# A nanobody against a helix and strand of a Spiroplasma GGDEF protein

The nanobody in this study covers a helix, a beta strand and the short loop between them on a GGDEF domain-containing protein from Spiroplasma, and also reaches the target's N-terminus. The surface mixes charged side chains with hydrophobic patches. All structures and outcomes here are computed, so each ranking reflects a prediction and never a laboratory measurement.

Target sequence: MMDNNTLLLIDKNYRGNLNVSLLVIRKIVSYALRDMTEQFFADQIKCRIYEDNFLHIFVSGKVLQAENLPVLAQELYDAIKKELDYTLKIKPKNININFHH

Starting nanobody: QVQLVESGGGVVQAGGSLRLSCAASGSIFVIFRMAWYRQAPGNVRRLVAAINAGGGSTNYEDSVRGRFTISRDNAENTVSLQMNSLKPEDTAIYYCNVAYLSEDSENIYNSWGQGTQVTVSS

In silico complex, binder last:
């Protein structure tokens, strides 16, 4: 069971904090991956906030063709990073991609 | 969770057409792949057609290529299968399948419709 109410601090000033929930972050990551297609079929998307406000992202899925896994991994990484930067101006601490089959 | 409502099956003469439709409803954040499978009596369920989230990539079983067209409407969370030039060997129960992510889960789930009978008579 995932805690959608866990918050990531994304901006801080003298008037207060701007936080975003893990639910929102997971939605953004899911949108980044929605058209990742013929070579990769995602079956799990996890987002975690660890101590010191570190965002970690874990994606796993099936690979239909084993050719060019490093290229596919880079495409997935770039898609997630780009979407988070575009929407929230944040960088995750780590994006972990797990291929199976 | 997610419910799939299939419609459009029935009995048709060889050479005829049918359009199957499947609407997904429920607690859905993202629907990724949508697909149609079919199962004839005594056989395993086999993929007929699949379409990705953006609609730009489709995949068809060889025996239906050129006769069947899969499409989706993301605003309505609906996938359709236009079946033309139907043959008796197309007779089967047709199942809608979607891969989806709900707001309260980290897992992408596969959900199946109840199936709709298509019967093509000579």
């Amino acid at each position: 069971m995932m805690d959608n109410n866990t918050l990531l601090l994304i901006d801080k000033n003298y008037r207060g904090n701007l936080n975003v929930s893990l639910l929102v972050i997971r939605k953004i990551v899911s949108y980044a991956l929605r058209d990742m297609t013929e070579q990769f079929f995602a079956d799990q998307i996890k987002c975690r906030i660890y101590e010191d406000n570190f965002l970690h992202i874990f994606v796993s899925g099936k690979v239909l063709q084993a050719e060019n896994l490093p290229v596919l991994a880079q495409e997935l990484y770039d898609a997630i990073k780009k979407e988070l930067d575009y929407t929230l101006k944040i960088k995750p601490k780590n994006i972990n991609i797990n291929f199976h089959h | 969770q997610v419910q799939l409502v299939e419609s459009g099956g029935g009995v048709v003469q060889a050479g005829g057409s049918l359009r199957l439709s499947c609407a997904a409803s429920g607690s859905i954040f993202v629907i990724f792949r949508m697909a149609w499978y079919r199962q004839a009596p005594g056989n395993v369920r086999r993929l007929v057609a699949a379409i990705n989230a953006g609609g730009g990539s489709t995949n068809y079983e060889d025996s239906v290529r050129g006769r069947f067209t899969i499409s989706r409407d993301n605003a309505e969370n609906t996938v359709s299968l236009q079946m033309n030039s139907l043959k008796p060997e197309d007779t089967a129960i047709y199942y809608c399948n979607v891969a989806y992510l709900s707001e309260d889960s980290e897992n992408i789930y596969n959900s199946w419709g109840q199936g709709t009978q298509v019967t093509v008579s000579s």

Residues are numbered sequentially along each chain, without an antibody numbering scheme. At the start, the nanobody's CDR1 loop meets the helix, CDR2 lies near the connecting loop, and CDR3 runs from the helix to the strand. Each trial makes several substitutions in the parent sequence, the best design so far, which changes only when a variant ranks better.

## CDR1 and CDR3 along the helix

Trial 1, F32S + L101S + D104N, ranks worse than the parent sequence. The binder's Phe32 and Leu101 had grazed the helix around target Ser30, while its Asp104 had no stable partner. The variant has no reliable docked structure. Replacing two hydrophobic side chains with serine may remove support that their light contacts understate.

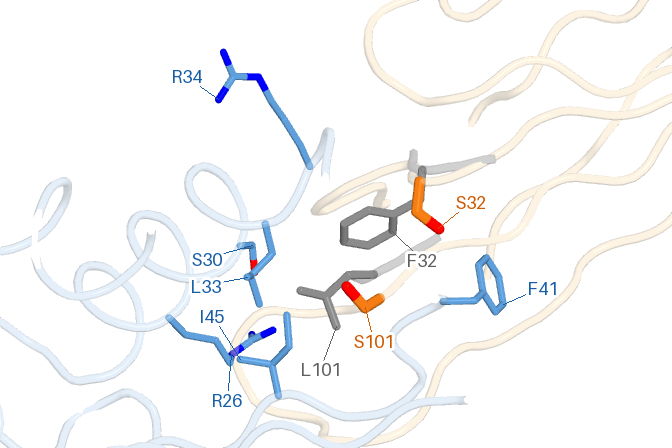
F32S + L101S laid onto the parent's pose near target Arg26, Ser30 and Arg34, with old side chains gray, new ones orange and target residues blue. These views use one predicted model apiece and draw its polar contacts as dashes; the text goes by what most predictions agree on, which may be fewer bonds.

With L101I + E103I + N107G, trial 2 ranks worse. In the parent, binder Glu103 hydrogen-bonds through backbone to target Asn4 and Arg26, and binder Asn107 bonds to target Gln44. The variant cannot be placed with confidence. Branched isoleucines and a flexible glycine could reshape CDR3.

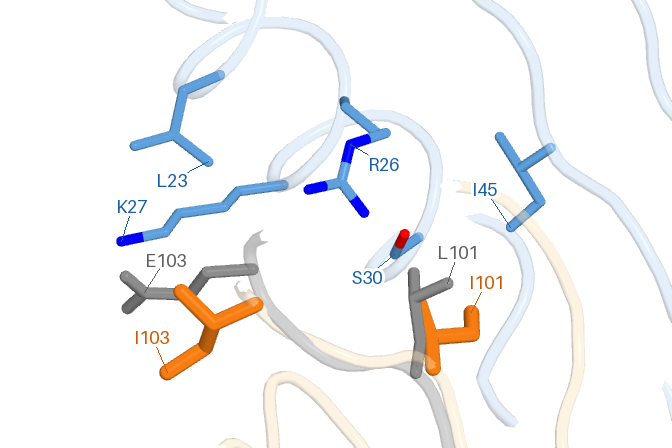
E103I + L101I laid onto the parent's pose near target Leu23, Arg26 and Ser30.

Trial 3 combines R33Y + G54D + S105Y + E106K and ranks worse. Binder Glu106 had formed a salt bridge with target Arg48 and rested against Lys46, so lysine here would face like charges. That is a plausible cause, but with four changes and no dependable pose it remains an inference.

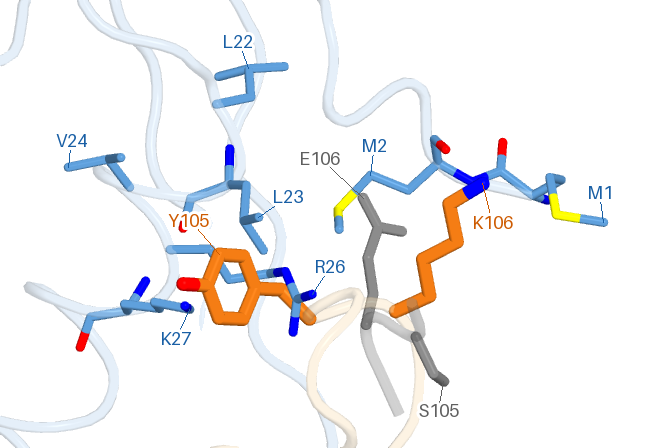
E106K + S105Y laid onto the parent's pose near target Met2, Leu23 and Arg26.

F29Y + S57R + S102E ranks worse in trial 4. Binder Phe29 had leaned on target Lys27, and binder Ser57 had hydrogen-bonded to target Glu38. Arginine might seem a natural partner for that glutamate, yet no convincing complex emerges, and the old contacts do not say why.

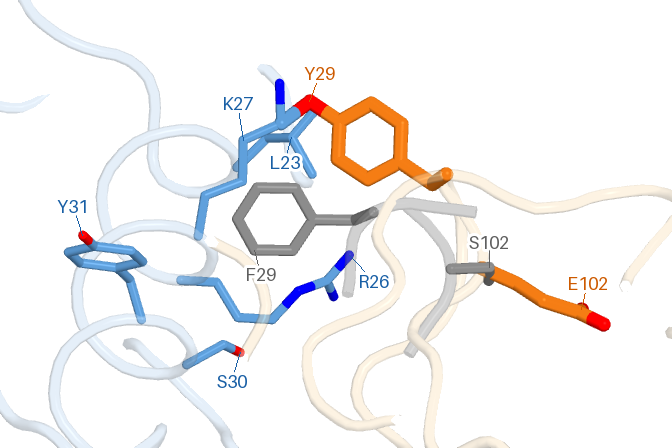
F29Y + S102E beside target Leu23, Arg26 and Lys27.

## CDR2 and the connecting loop

Trial 5, G54R + L101D + S105H, ranks worse and leaves the docking uncertain. Binder Gly54 had brushed target Asp35, but Arg34 is next door and could repel an incoming arginine. Meanwhile, aspartate at binder position 101 puts a charge where leucine had lain close to the helix.

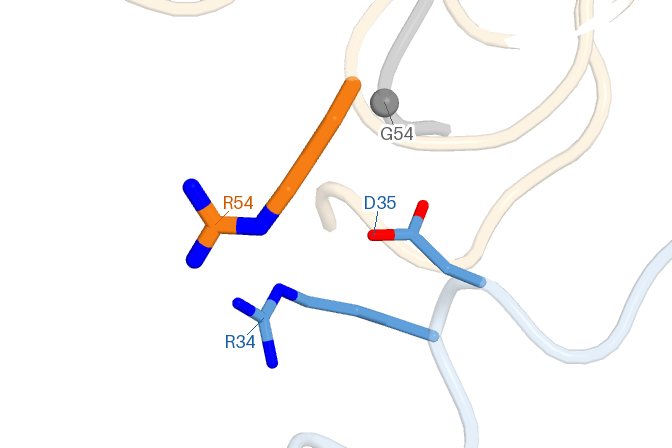
G54R laid onto the parent's pose beside target Arg34 and Asp35.

In trial 6, F29W + N52R + S102H ranks worse. The binder's Phe29, Asn52 and Ser102 had met target Lys27, Thr37 and Arg26, respectively. Every replacement is larger, so crowding is a possibility, though there is no trustworthy pose in which to check.

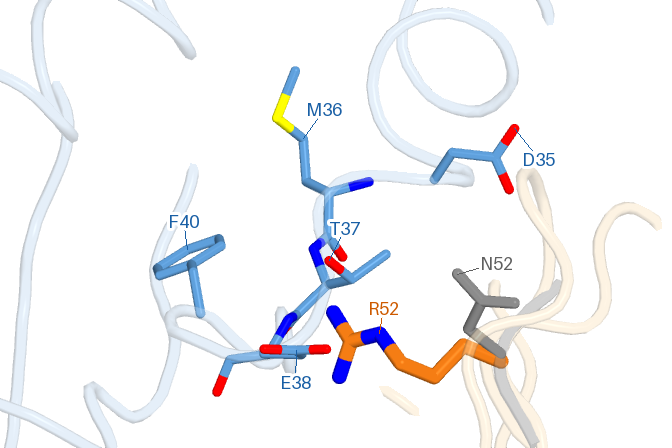
N52R laid onto the parent's pose near target Asp35, Thr37 and Glu38.

Trial 7 makes F29Y + R33Y + N52V + D104Y and ranks worse, without a settled pose. Binder Arg33 had rested on target Phe41, and binder Asn52 on Thr37. Valine cannot offer asparagine's side-chain hydrogen bonds to this polar loop, but the added tyrosines could be equally responsible.

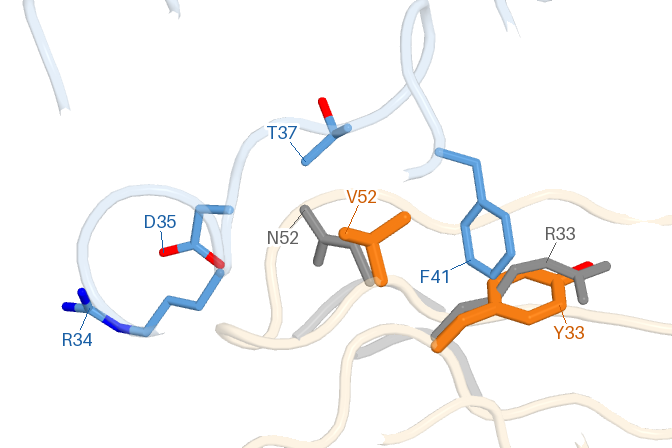
N52V + R33Y laid onto the parent's pose near target Asp35, Thr37 and Phe41.

## CDR3 and the strand

Trial 8, A99R + E106D + N107R, ranks far better and becomes the parent sequence. Binder Ala99 had no lasting contact, whereas Arg99 lies against target Phe41 and hydrogen-bonds to the backbone of Ala42. Arginine suits such a site, with a long stem for packing and a tip that donates hydrogen bonds.

The binder's shorter Asp106 keeps the salt bridge to target Arg48 and the backbone pairing with Ile45, while trading contact with Met2 for Gln44. Binder Arg107 gives up asparagine's bond to Gln44 and only skims the strand. The new contacts make Arg99 the likeliest contributor, although it is not tested alone.

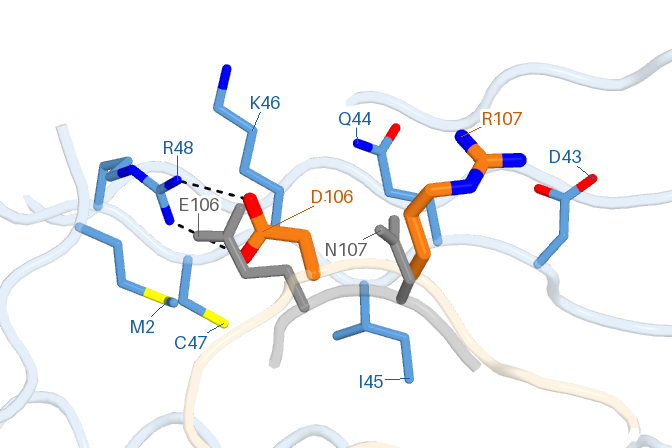
E106D + N107R beside target Gln44, Ile45, Lys46 and Arg48.

F29L + R33G + R99K + D106E ranks far worse in trial 9, and the docking becomes unreliable. The changes at binder positions 99 and 106 both conserve charge. However, lysine lacks arginine's flat, multi-donor tip for target Phe41 and Ala42, and glutamate lengthens the side chain facing Arg48. This trial cannot separate those effects from the CDR1 changes.

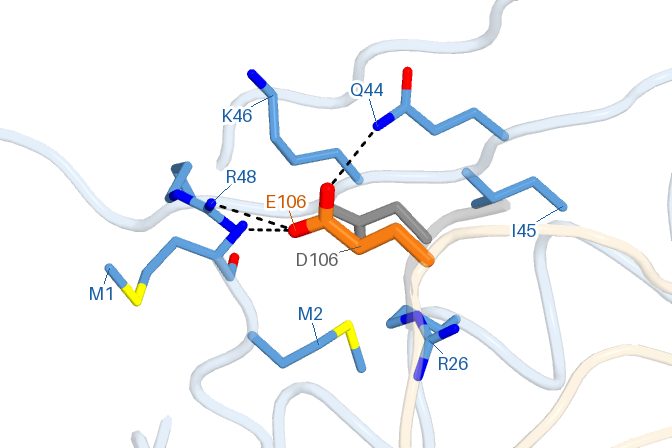
D106E near target Ile45, Lys46 and Arg48.

Trial 10, N52Y + A53W + I108T, ranks far worse. Binder Ile108 had nestled against target Ala42, Asp43 and Ile45, pairing its backbone with Asp43. Threonine would make that patch more polar, while CDR2 gains large rings where it had met target Thr37 and Arg34. Either could explain the lack of a credible pose.

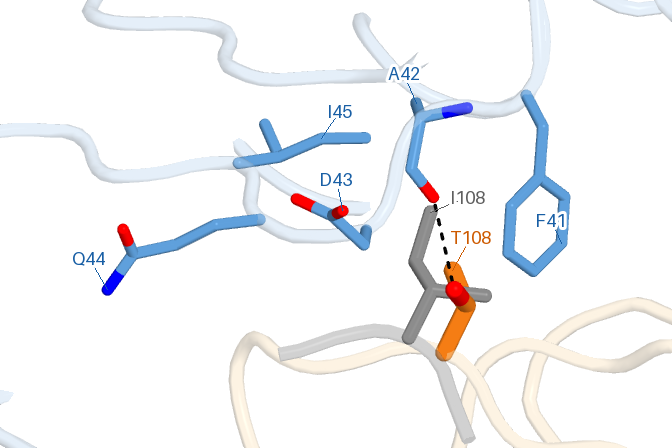
I108T beside target Ala42, Asp43 and Ile45.

With E103D + R107N + I108V, trial 11 ranks about level, so the parent sequence stays. Binder Asp103 preserves the backbone bonds to target Asn4 and Arg26, Asn107 recovers the bond to Gln44, and Val108 keeps isoleucine's partners. A smaller hydrophobic side chain seems sufficient at 108, and Arg107 looks dispensable to the gain in trial 8.

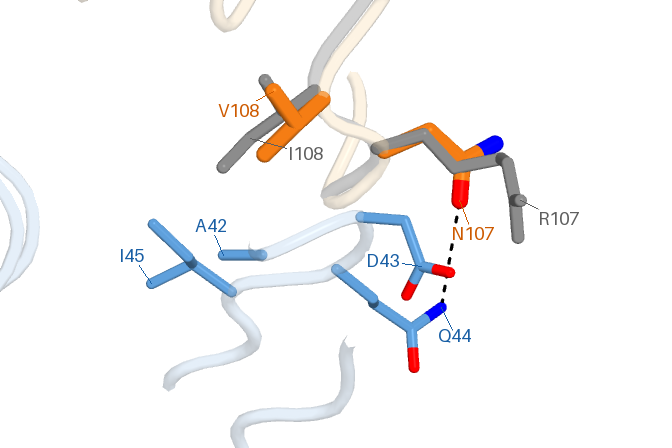
I108V + R107N along target Ala42, Asp43, Gln44 and Ile45.

## CDR2 and CDR3 across the site

Trial 12, N52R + E103A + R107K, ranks far worse and gives no assured placement. Binder Asn52 hydrogen-bonds to target Thr37 in the parent, and arginine may be too long to take over. E103A also removes an acid near target Arg26, which could matter even though the bonds there involve backbone.

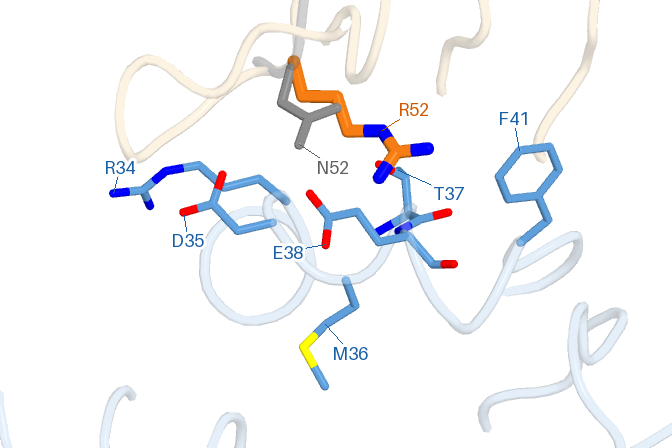
N52R laid onto the parent's pose near target Arg34, Asp35 and Thr37.

G54K + L101F + S105R ranks far worse in trial 13. Binder Gly54 had sat close to target Arg34, and binder Ser105 had made a backbone hydrogen bond with Arg26. The variant does not dock convincingly, perhaps because it brings bulk and positive charge toward both arginines.

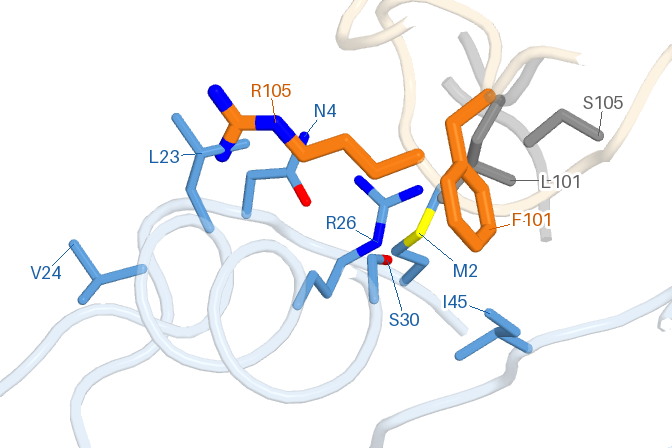
S105R + L101F laid onto the parent's pose near target Asn4, Arg26 and Ser30.

In trial 14, N52G + R99L + S102D ranks far worse, with the pose unresolved. Leucine at binder position 99 might still cover target Phe41, but its side chain cannot hydrogen-bond to Ala42. Glycine at 52 likewise has no side chain to offer target Thr37. Lost polar contacts are a reasonable explanation.

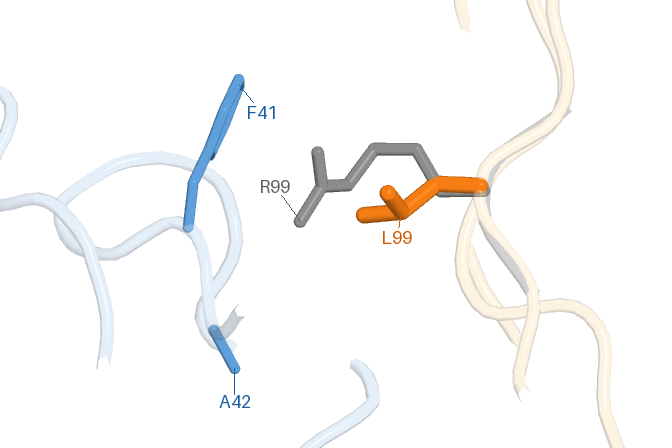
R99L laid onto the parent's pose beside target Phe41 and Ala42.

Trial 15 brings F29I + N52D + L101Y + I108G and ranks far worse. Glycine removes the binder side chain that had covered target Ala42 and Ile45, and may loosen the backbone pairing with Asp43. With no reliable complex, its share of the loss is unknown.

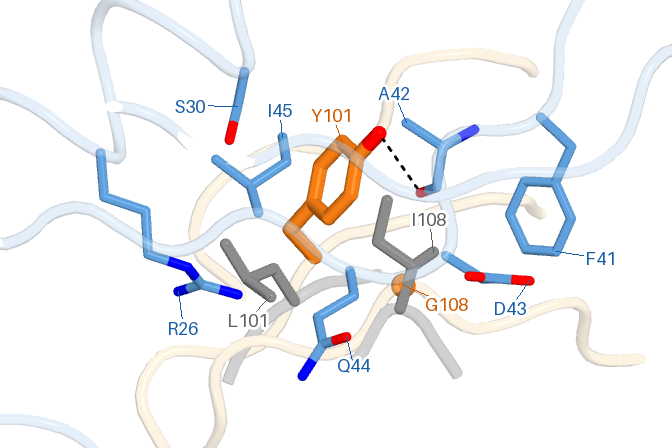
I108G + L101Y near target Arg26, Ser30, Ala42 and Ile45.

## CDR1 and the helix face

Trial 16, F29L + R33G + N110D, ranks better and is carried forward. Binder Leu29 keeps phenylalanine's contacts with target Leu23, Arg26 and Lys27, whose long side chains offer hydrophobic surface. Binder Gly33 sheds arginine's faint contacts with target Thr37 and Phe41, and Asp110, like the asparagine it replaces, has no stable partner. Binder Val30 gains packing on target Lys27.

These small shifts do not fully explain the gain. Since F29L + R33G also appeared in trial 9, that loss now points toward R99K, D106E or both.

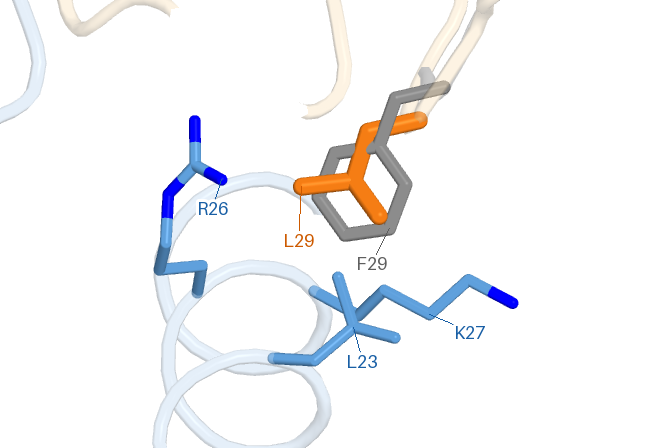
F29L against target Leu23, Arg26 and Lys27.

With F32L + S102L + R107Y, trial 17 ranks far worse. Binder Phe32 had been bridging target Ser30 and Arg34 on the helix and Ile45 on the strand, but leucine only grazes Ser30. Binder Leu29 and Val30 lose helix contacts too. Binder Leu102 retains the backbone bond to target Arg26 and Tyr107 rests on Gln44, so the damage appears concentrated in CDR1.

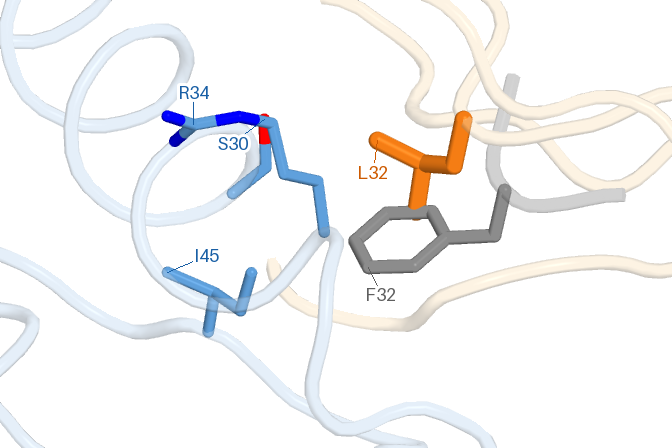
F32L near target Ser30, Arg34 and Ile45.

V30T + A53G + S102T + Y109K ranks better in trial 18 and becomes the parent sequence. Binder Thr30 has valine's shape plus a hydroxyl, which hydrogen-bonds to target Ser30. It still touches Tyr31 and exchanges packing on Lys27 for Arg34. Binder Gly53 makes lighter contact with Arg34 than alanine did, Thr102 keeps the backbone bond to Arg26, and position 109 still has no steady contact.

Nearby, binder Leu29 gains a backbone bond to target Lys27, Phe32 reaches target Leu33 and Glu103 reaches Leu23, while Asp106 loses Gln44. A closer fit along the helix probably helps, though no substitution is isolated.

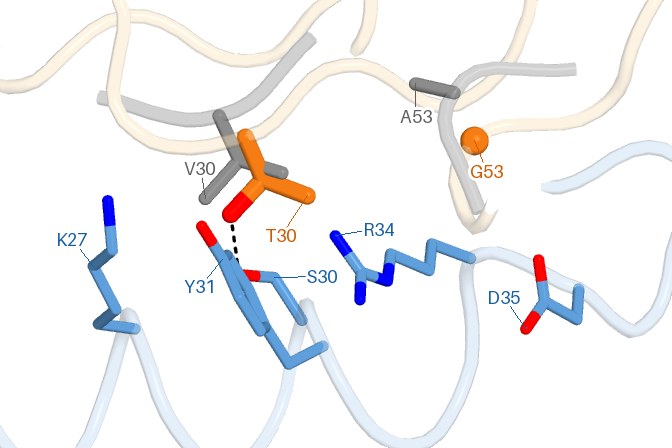
V30T + A53G beside target Ser30, Tyr31, Arg34 and Asp35.

Trial 19, F32T + N52Y + R107L, ranks far worse. Of the target residues that binder Phe32 had covered, threonine retains only a glancing touch on Ser30. Binder Tyr52 rests on target Thr37 in place of asparagine's bond to Asp35, and binder Leu29 and Thr30 lose their hydrogen bonds to the helix. Added packing on target Gln44 and Lys27 does not compensate. As in trial 17, shrinking Phe32 coincides with a loosened CDR1.

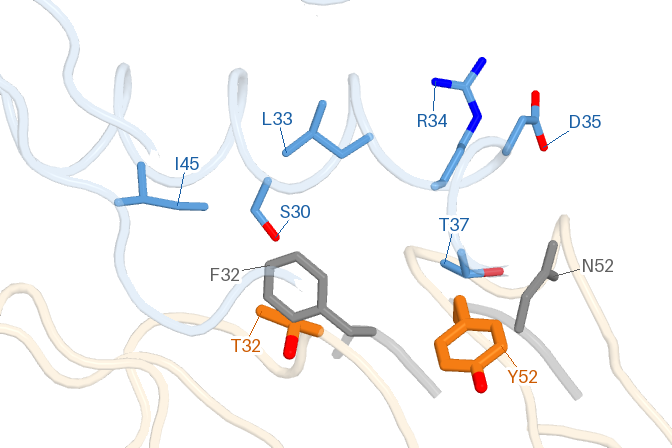
F32T + N52Y near target Ser30, Leu33, Arg34, Asp35 and Thr37.

## The whole interface

The best design comes from trial 18 and carries F29L + V30T + R33G + A53G + A99R + S102T + E106D + N107R + Y109K + N110D. It ranks far better than the start, with a confidently predicted interface.

Final nanobody: QVQLVESGGGVVQAGGSLRLSCAASGSILTIFGMAWYRQAPGNVRRLVAAINGGGGSTNYEDSVRGRFTISRDNAENTVSLQMNSLKPEDTAIYYCNVRYLTEDSDRIKDSWGQGTQVTVSS

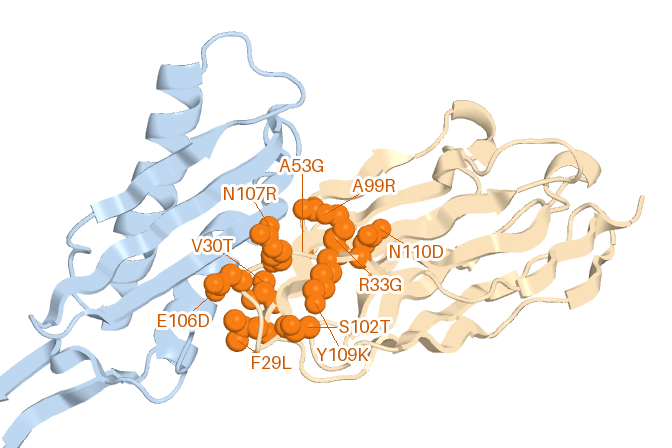
The final complex, with the target pale blue, the binder pale orange and side chains that differ from the start as orange spheres.

Along the strand, the predictions favor arginine at binder position 99 for target Phe41 and Ala42, aspartate at 106 for Arg48, and isoleucine or valine at 108. Binder residues 106 and 108 also pair their backbones with target Ile45 and Asp43.

On the helix, they favor leucine at binder position 29, threonine at 30 and phenylalanine at 32 to span helix and strand. Around target Arg26, backbone hydrogen bonds go with serine or threonine at binder position 102, an acid at 103 and serine at 105. The connecting loop is best met by a compact CDR2, with Asn52 and Gly54 bonding to target Asp35.

The predictions disfavor shrinking binder Phe32, adding bulk to CDR2, making 108 polar or glycine, and placing positive charge at 105 or 106. Every variant that replaces binder Asn52, Arg99 or the lightly contacting Leu101 also ranks worse. Because substitutions always come in groups, these preferences are inferences from recurring patterns.